# Reshaping a nanobody's interface with an HPF/RaiA family protein

The target was an HPF/RaiA family ribosome-associated protein from a Gemmatimonadota bacterium.

Target sequence: MIPTRITAHGCEISSTVRTQAEGLAQRWPRFDPAVMEVSFVFGMEGRDHTSEAIVSRRRRQAVVASGQGPDFRVALDDLDCHMRRILRKDRQKRKDYRNS

Starting nanobody, numbered sequentially along the chain: DVQLVESGGGLVNPGGSLRLSCAASGRTISSDSMGWFRQAPGKEREFVVAITWLGQTQDAVSLEGRFTISRDNAKNTVYLQINSLRPEDTAVYYCASVRRRSAYKFGRVGDYDYWGQGTLVTVSS

Co-folded model of the target and the binder:
Amino acid sequence: MIPTRITAHGCEISSTVRTQAEGLAQRWPRFDPAVMEVSFVFGMEGRDHTSEAIVSRRRRQAVVASGQGPDFRVALDDLDCHMRRILRKDRQKRKDYRNS
Amino acid sequence: DVQLVESGGGLVNPGGSLRLSCAASGRTISSDSMGWFRQAPGKEREFVVAITWLGQTQDAVSLEGRFTISRDNAKNTVYLQINSLRPEDTAVYYCASVRRRSAYKFGRVGDYDYWGQGTLVTVSS
Repeated sequence: MIPTRITAHGCEISSTVRTQAEGLAQRWPRFDPAVMEVSFVFGMEGRDHTSEAIVSRRRRQAVVASGQGPDFRVALDDLDCHMRRILRKDRQKRKDYRNS
Repeated sequence: DVQLVESGGGLVNPGGSLRLSCAASGRTISSDSMGWFRQAPGKEREFVVAITWLGQTQDAVSLEGRFTISRDNAKNTVYLQINSLRPEDTAVYYCASVRRRSAYKFGRVGDYDYWGQGTLVTVSS
């Protein structure tokens, strides 16, 4: 179980959205086993629903990704897309490294 | 687009504290992630601490929590509190910003678009 923190900034989030976020946090280590902890913040920017995650990693720089959409479910899907892409790209660089 | 000006550097004794300021102009930085970096003579610029536009923070683990970032959106300013100063903290300290984007590495120099000119902190012995 990856420790997961969820904060809402000036908004409320449903239990469904909370469960979706927690599910993402538990799946992201599949892309990078160094993931130690995930912190989500949800907010509103005008009418846009926003989500942000900071992923803390063992002995590596933290990764930050964000998403937005007409509701928090879509914002989380967008965030997940960006997070998976950066975690995959970073992992590819590590595989190109011959010494560890 | 945005201009960043650091201030508050100077000469301090070991064990002392210092507060640096980074004043932004040209636009508001409320939608930016802000970071502090430092560069000692002969070394590469290194990550110290950063804060996202939604207020999430992370610091460099090697600095043992001695460095704290905060922001004051009303003053369009970011601060760096440095405690328990050591001679190895001697460096030019830089403020940096990046507009919110889809994904980036929080402590990566290359991910920040705007930089101040820096303020020198010297820790004597």

Every structure and effect reported here was computed by a predictive model rather than measured.

## The CDR2 and CDR3 loops

The first variant changed the binder's tyrosine 104 and glycine 107, both in CDR3, to arginine. It ranked far below the starting design. Tyr104 had rested against the target's Val64 and shared a backbone hydrogen bond with it, while the backbone of Gly107 had bonded to the target's Gln61. The variant could not be placed reliably, and the blame could not be divided between the arginines.

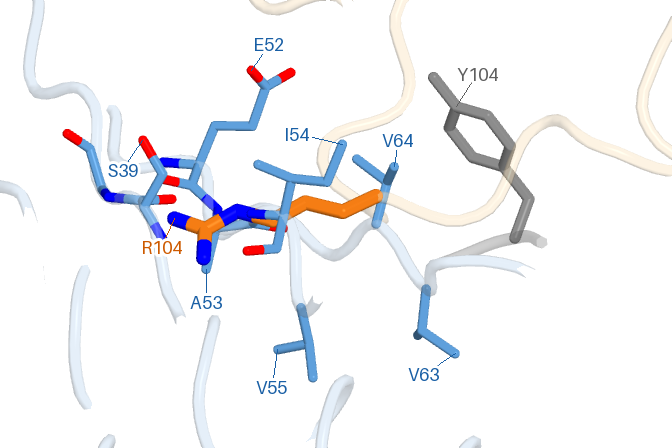
Tyrosine 104 (gray) to arginine (orange), overlaid on the earlier pose, with target residues including Glu52, Ile54 and Val64 in blue. Dashes in these pictures mark polar contacts in a single prediction; the text goes by what most predictions agree on, which may be fewer bonds.

Changing tryptophan 53 to asparagine in CDR2 and alanine 103 to isoleucine in CDR3 made predicted affinity fall steeply. Trp53 had leaned on the target's Thr50, and Ala103 had sat between a target strand, at Ala65, and a helix, at His82 and Ile86. Lost aromatic surface or crowding of that niche could have been responsible, but no trustworthy pose emerged to distinguish them.

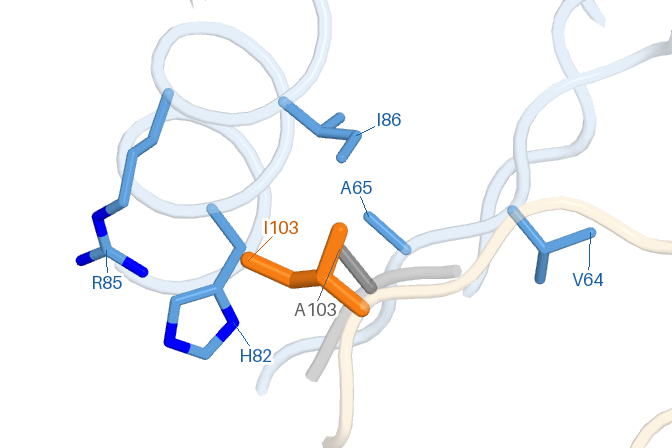
Alanine 103 to isoleucine, beside the target's Ala65, His82 and Ile86.

Serine 102 to glycine, in CDR3, scored about level with the starting design and was not kept. Glycine gave up the contact with the target's His82 but preserved the backbone hydrogen bond to its Ser66, suggesting that the serine side chain had contributed little.

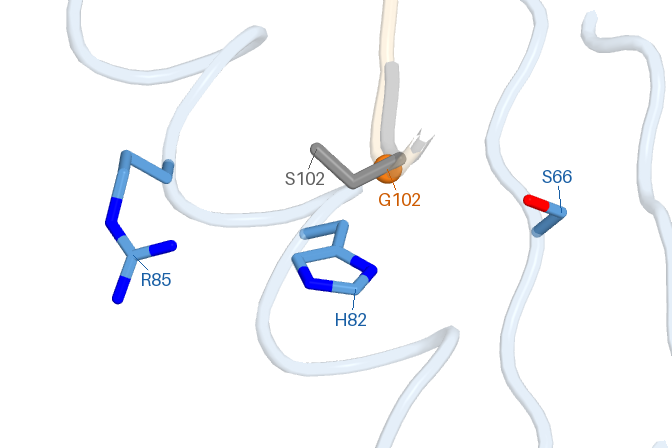
Serine 102 to glycine, near the target's Ser66, His82 and Arg85.

Leucine 54 to phenylalanine in CDR2 came paired with arginine 100 to tyrosine in CDR3. This variant badly underperformed in silico. Leu54 had touched the target's Val41 and Glu52, while Arg100 had formed a salt bridge with its Glu45 and a hydrogen bond with its Gln68. The new pose was too uncertain to read, although a neutral tyrosine could not have supplied that salt bridge.

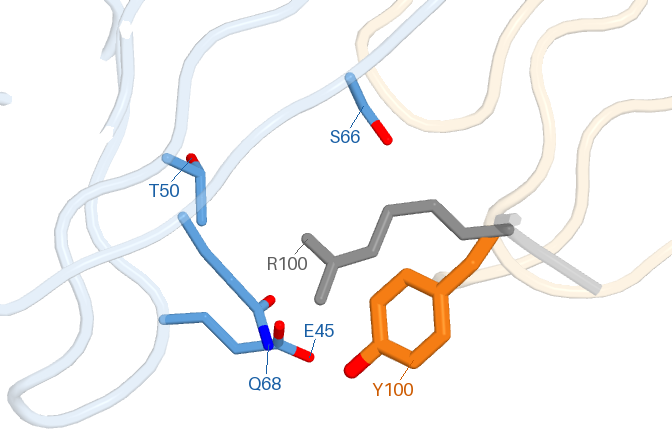
Arginine 100 to tyrosine, overlaid on the earlier pose near the target's Glu45 and Gln68.

With glutamine 58 changed to methionine and arginine 100 to tryptophan, the binder ranked far lower than the starting design. Gln58, in CDR2, had lain against the target's Ile54 and hydrogen-bonded to its Ser56. Both changes swapped polar groups for largely hydrophobic ones, but their effects could not be separated, and the complex had no dependable geometry.

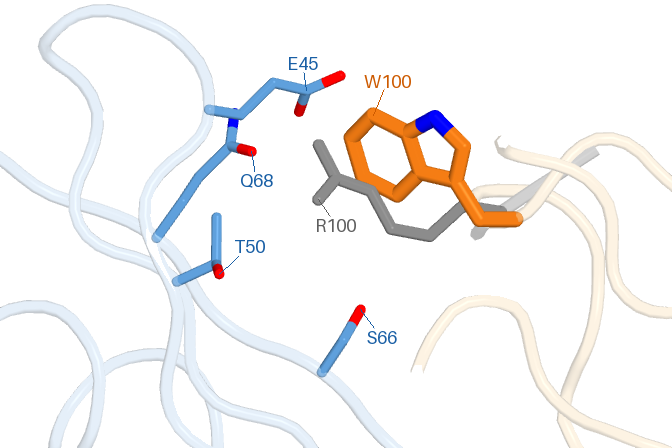
Arginine 100 to tryptophan, superimposed on the earlier pose with the target's Glu45, Thr50 and Gln68.

## CDR3 around the target's Ser66, His82 and Glu45

Serine 102 to valine was predicted to boost binding, and this variant became the best design so far. Like serine, valine paired its backbone with the target's Ser66 and touched its His82, so the contacts alone did not explain the gain. Valine may have covered the histidine ring more fully, or favored the extended backbone that strand pairing requires.

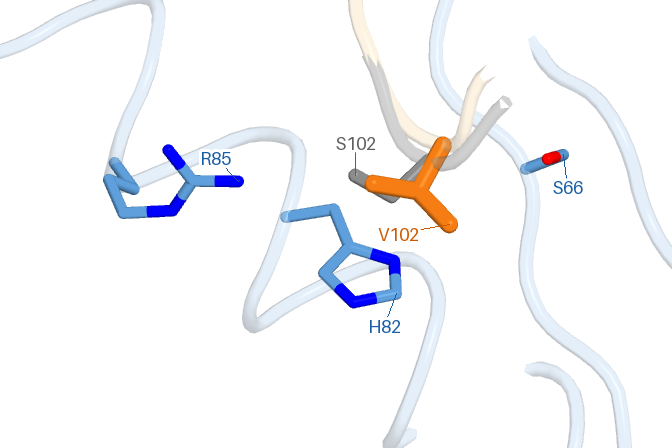
Serine 102 to valine, with the target's Ser66, His82 and Arg85.

Valine 102 to glutamine left predicted affinity about where it was, so valine stayed. Glutamine kept both interactions, and the binder gained contacts from Ala103 to the target's His82 and from Lys105 to its Gln61. Apparently the position did not require a branched or hydrophobic side chain, and somewhat more bulk than serine may have been enough.

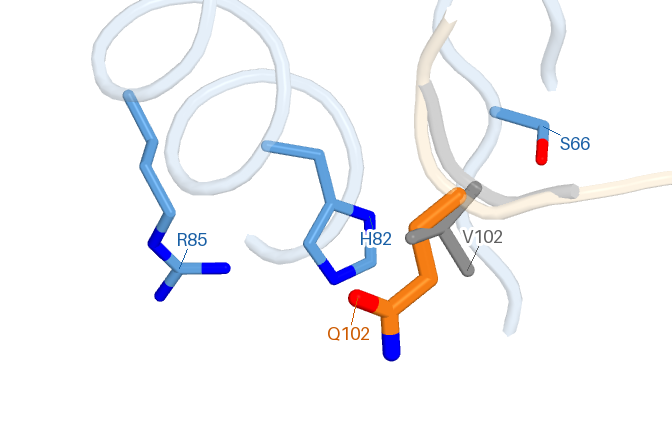
Valine 102 to glutamine, alongside the target's Ser66 and His82.

The next variant combined arginine 101 to serine with valine 102 to tyrosine, and scored far below the best design so far. Both positions retained their backbone bonds to the target's Ser66, and Tyr102 still met its His82, which left no obvious cause among the contacts. Either the missing arginine or the large ring could have mattered.

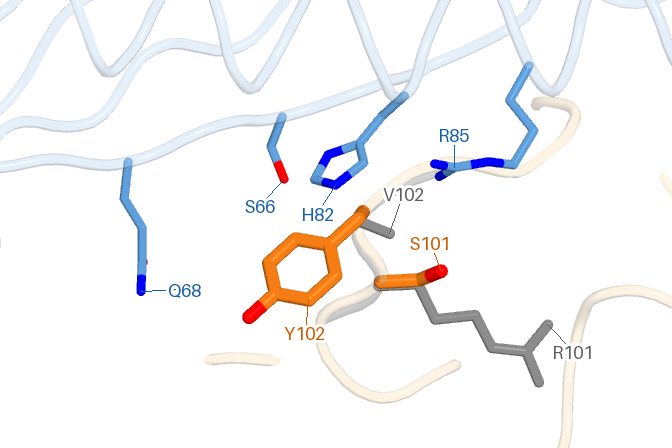
Arginine 101 to serine and valine 102 to tyrosine, near the target's Ser66, Gln68 and His82.

Arginine 101 to asparagine, together with glycine 107 to asparagine, was predicted to diminish binding greatly. Asn101 maintained the backbone bond to the target's Ser66, and Asn107 both touched and hydrogen-bonded to its Gln61. Elsewhere, the binder's Ser31 gained a bond to the target's Glu45, and the binder's Thr52 left the target's Ile54. These shifts did not readily account for so large a drop.

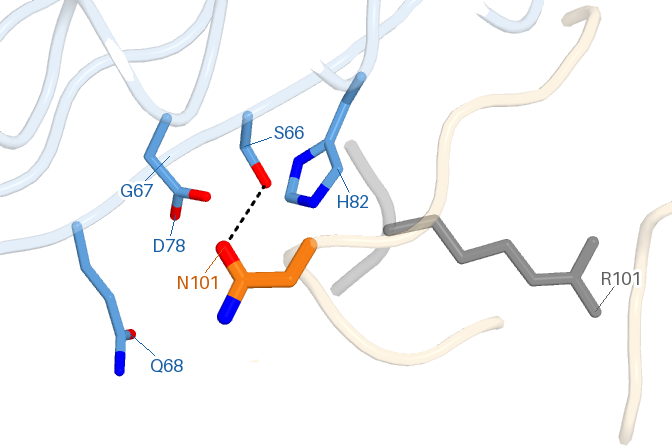
Arginine 101 to asparagine, with the old binder overlaid on the new pose near the target's Ser66, Gln68 and Asp78.

When arginine 100 alone was changed to phenylalanine, predicted affinity fell sharply. No credible pose was found, as with the earlier aromatic replacements here, but this time the position was isolated. The likeliest reading was that the target's Glu45 needed a positively charged partner, which none of those rings could provide.

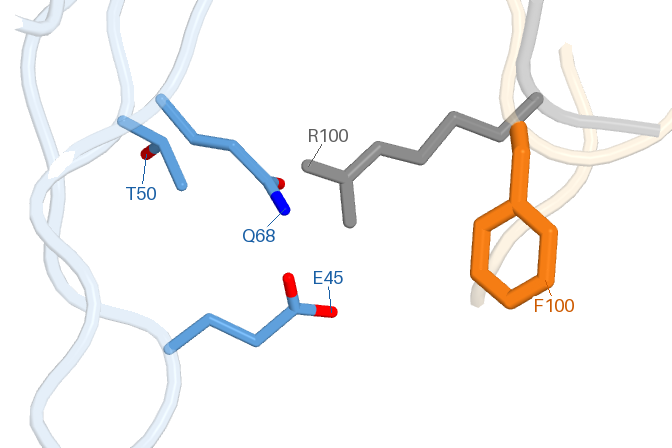
Arginine 100 to phenylalanine, laid over the earlier pose beside the target's Glu45, Thr50 and Gln68.

Arginine 101 to tyrosine ranked far below the best design so far. The tyrosine lay along the target's Ser66, Gly67 and Gln68 and hydrogen-bonded to the last of these. However, the binder's Arg100 lost its own bond to Gln68, and Val102 lost its backbone pairing with Ser66. Accommodating the ring seemed to cost its neighbors more than it brought.

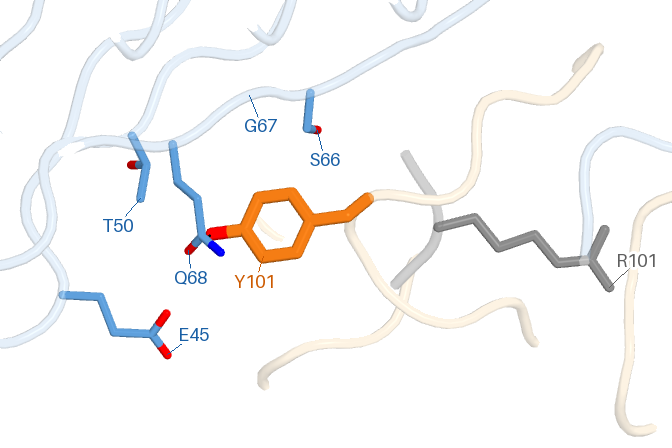
Arginine 101 to tyrosine, with the target's Ser66, Gly67 and Gln68.

## The target's Ser39 strand and Asp90 helix

Glutamine 56 to asparagine in CDR2, combined with valine 102 back to serine, underperformed in silico. The shorter Asn56 still bonded to the target's Ser39 and touched its Val41 and Ile54, but no longer reached its Glu52. Ser102 kept the same partners as valine. Since serine had already ranked below valine there, the decline could not be pinned on the lost hydrogen bond.

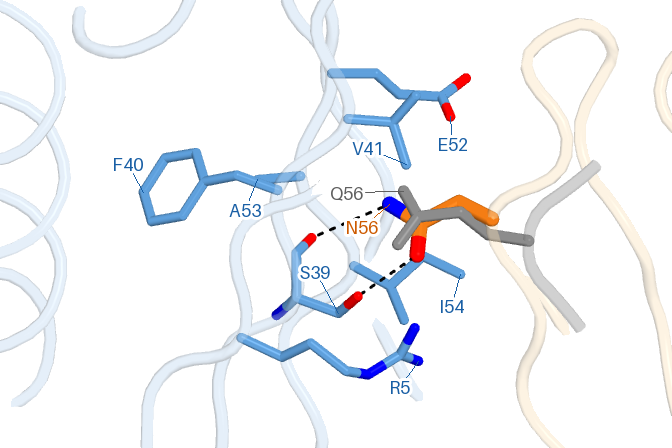
Glutamine 56 to asparagine, among the target's Ser39, Val41, Glu52 and Ile54.

Arginine 108 to aspartate, a charge reversal in CDR3, made no real difference to the ranking and was not carried forward. Either side chain only grazed the target's Gln61. The binder's Lys105 moved away from the target's Arg57 but approached its Lys93, perhaps trading one repulsion for another.

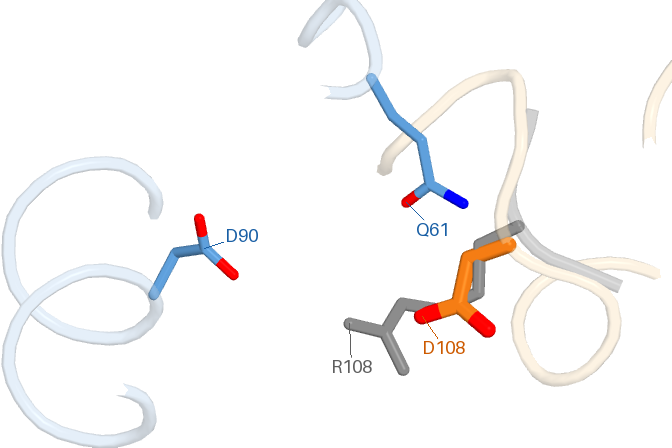
Arginine 108 to aspartate, near the target's Gln61 and Asp90.

When lysine 105 in CDR3 was changed to asparagine, predicted affinity rose sharply, making this the best design so far. The lysine had formed a salt bridge with the target's Asp90, at the price of sitting near its positively charged Arg57. Neutral Asn105 hydrogen-bonded to Asp90 and settled against the target's Val63, while the binder's Arg108 took over the salt bridge. Relief of charge repulsion was a plausible source of the gain, which came despite some lost packing in CDR2.

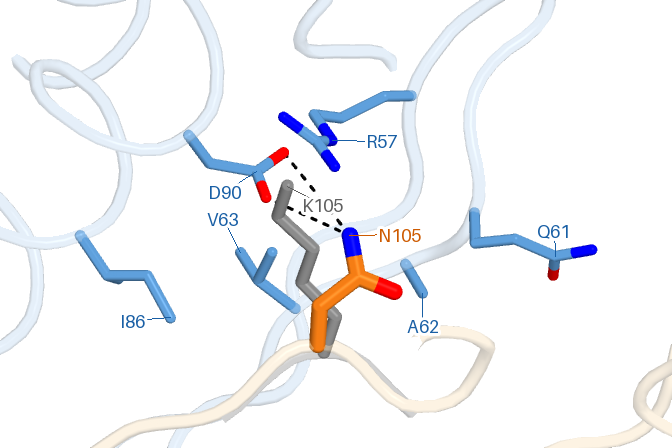
Lysine 105 to asparagine, with the target's Arg57, Val63 and Asp90.

## The target's strands at Glu52 and Val64

Leucine 54 to histidine and tyrosine 104 to leucine were made together. The variant outperformed the best design so far in silico and replaced it. His54 added a hydrogen bond to the target's Glu52, which leucine could only touch. Leu104 preserved both the backbone bond and the packing with the target's Val64, so neither required an aromatic ring. The binder's Thr52 also regained contact with Val64, and its Phe106 reached the target's Val63. Neither change could be credited alone.

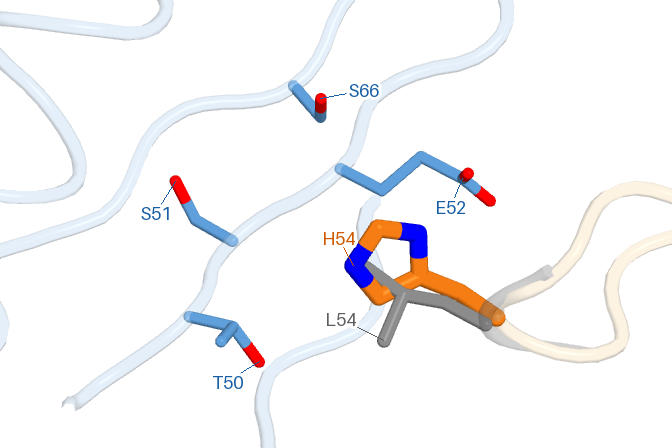
Leucine 54 to histidine, beside the target's Thr50 and Glu52.

Phenylalanine 106 to tryptophan, in CDR3, scored far below the best design so far. Phe106 had nestled among the target's Ile54, Ala62, Val63 and Val64. Tryptophan kept the backbone bond to Ala62 but packed against only Ile54 and Val64. In CDR2, Gln56 lost its bond to the backbone of the target's Ser39, and Gln58 exchanged its Ile54 contact for a bond to the target's Ser56. The larger ring probably fitted poorly and disturbed the neighboring loop.

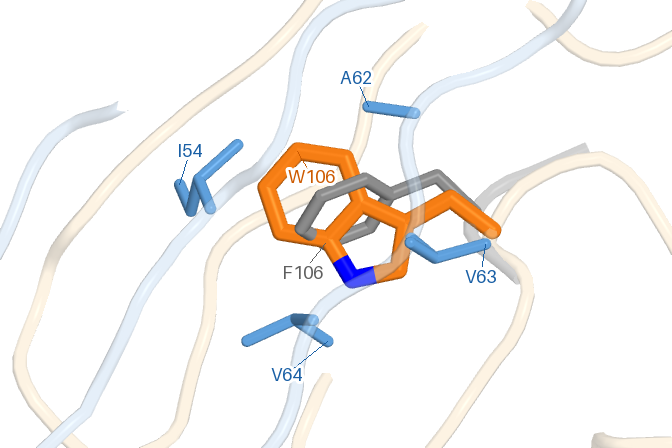
Phenylalanine 106 to tryptophan, among the target's Ile54, Ala62, Val63 and Val64.

## The whole interface

The best design overall carried leucine 54 to histidine, serine 102 to valine, tyrosine 104 to leucine and lysine 105 to asparagine. It ranked far above the starting design, and its interface was predicted with confidence.

Final nanobody: DVQLVESGGGLVNPGGSLRLSCAASGRTISSDSMGWFRQAPGKEREFVVAITWHGQTQDAVSLEGRFTISRDNAKNTVYLQINSLRPEDTAVYYCASVRRRVALNFGRVGDYDYWGQGTLVTVSS

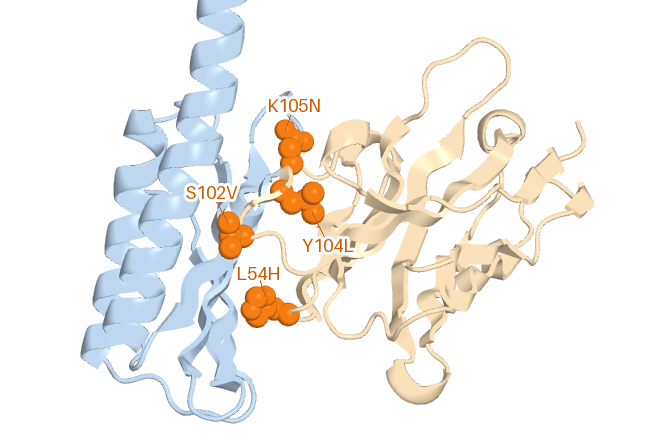
The final complex, with the target in pale blue, the binder in pale orange and the changed side chains as orange spheres.

The predictions favored a CDR3 that ran along a target strand, with binder positions 102, 104 and 106 pairing their backbones with the target's Ser66, Val64 and Ala62. Valine or glutamine suited position 102, leucine or tyrosine supplied the packing at 104, and phenylalanine was strongly preferred to tryptophan at 106. Between them, the small Ala103 remained tucked against the target's Ala65 and Ile86.

Charge was favored selectively: arginine at binder position 100, facing the target's Glu45, but neutral asparagine at 105, where lysine had approached the target's Arg57. In CDR2, the best model surrounded the target's Glu52 with hydrogen-bonding side chains from Thr52, His54 and Gln56.

The predictions argued against aromatic rings at position 100, lysine at 105 and tryptophan at 106. They also favored leaving Arg101 alone, since every variant that replaced it ranked far lower, although only tyrosine was tested there by itself.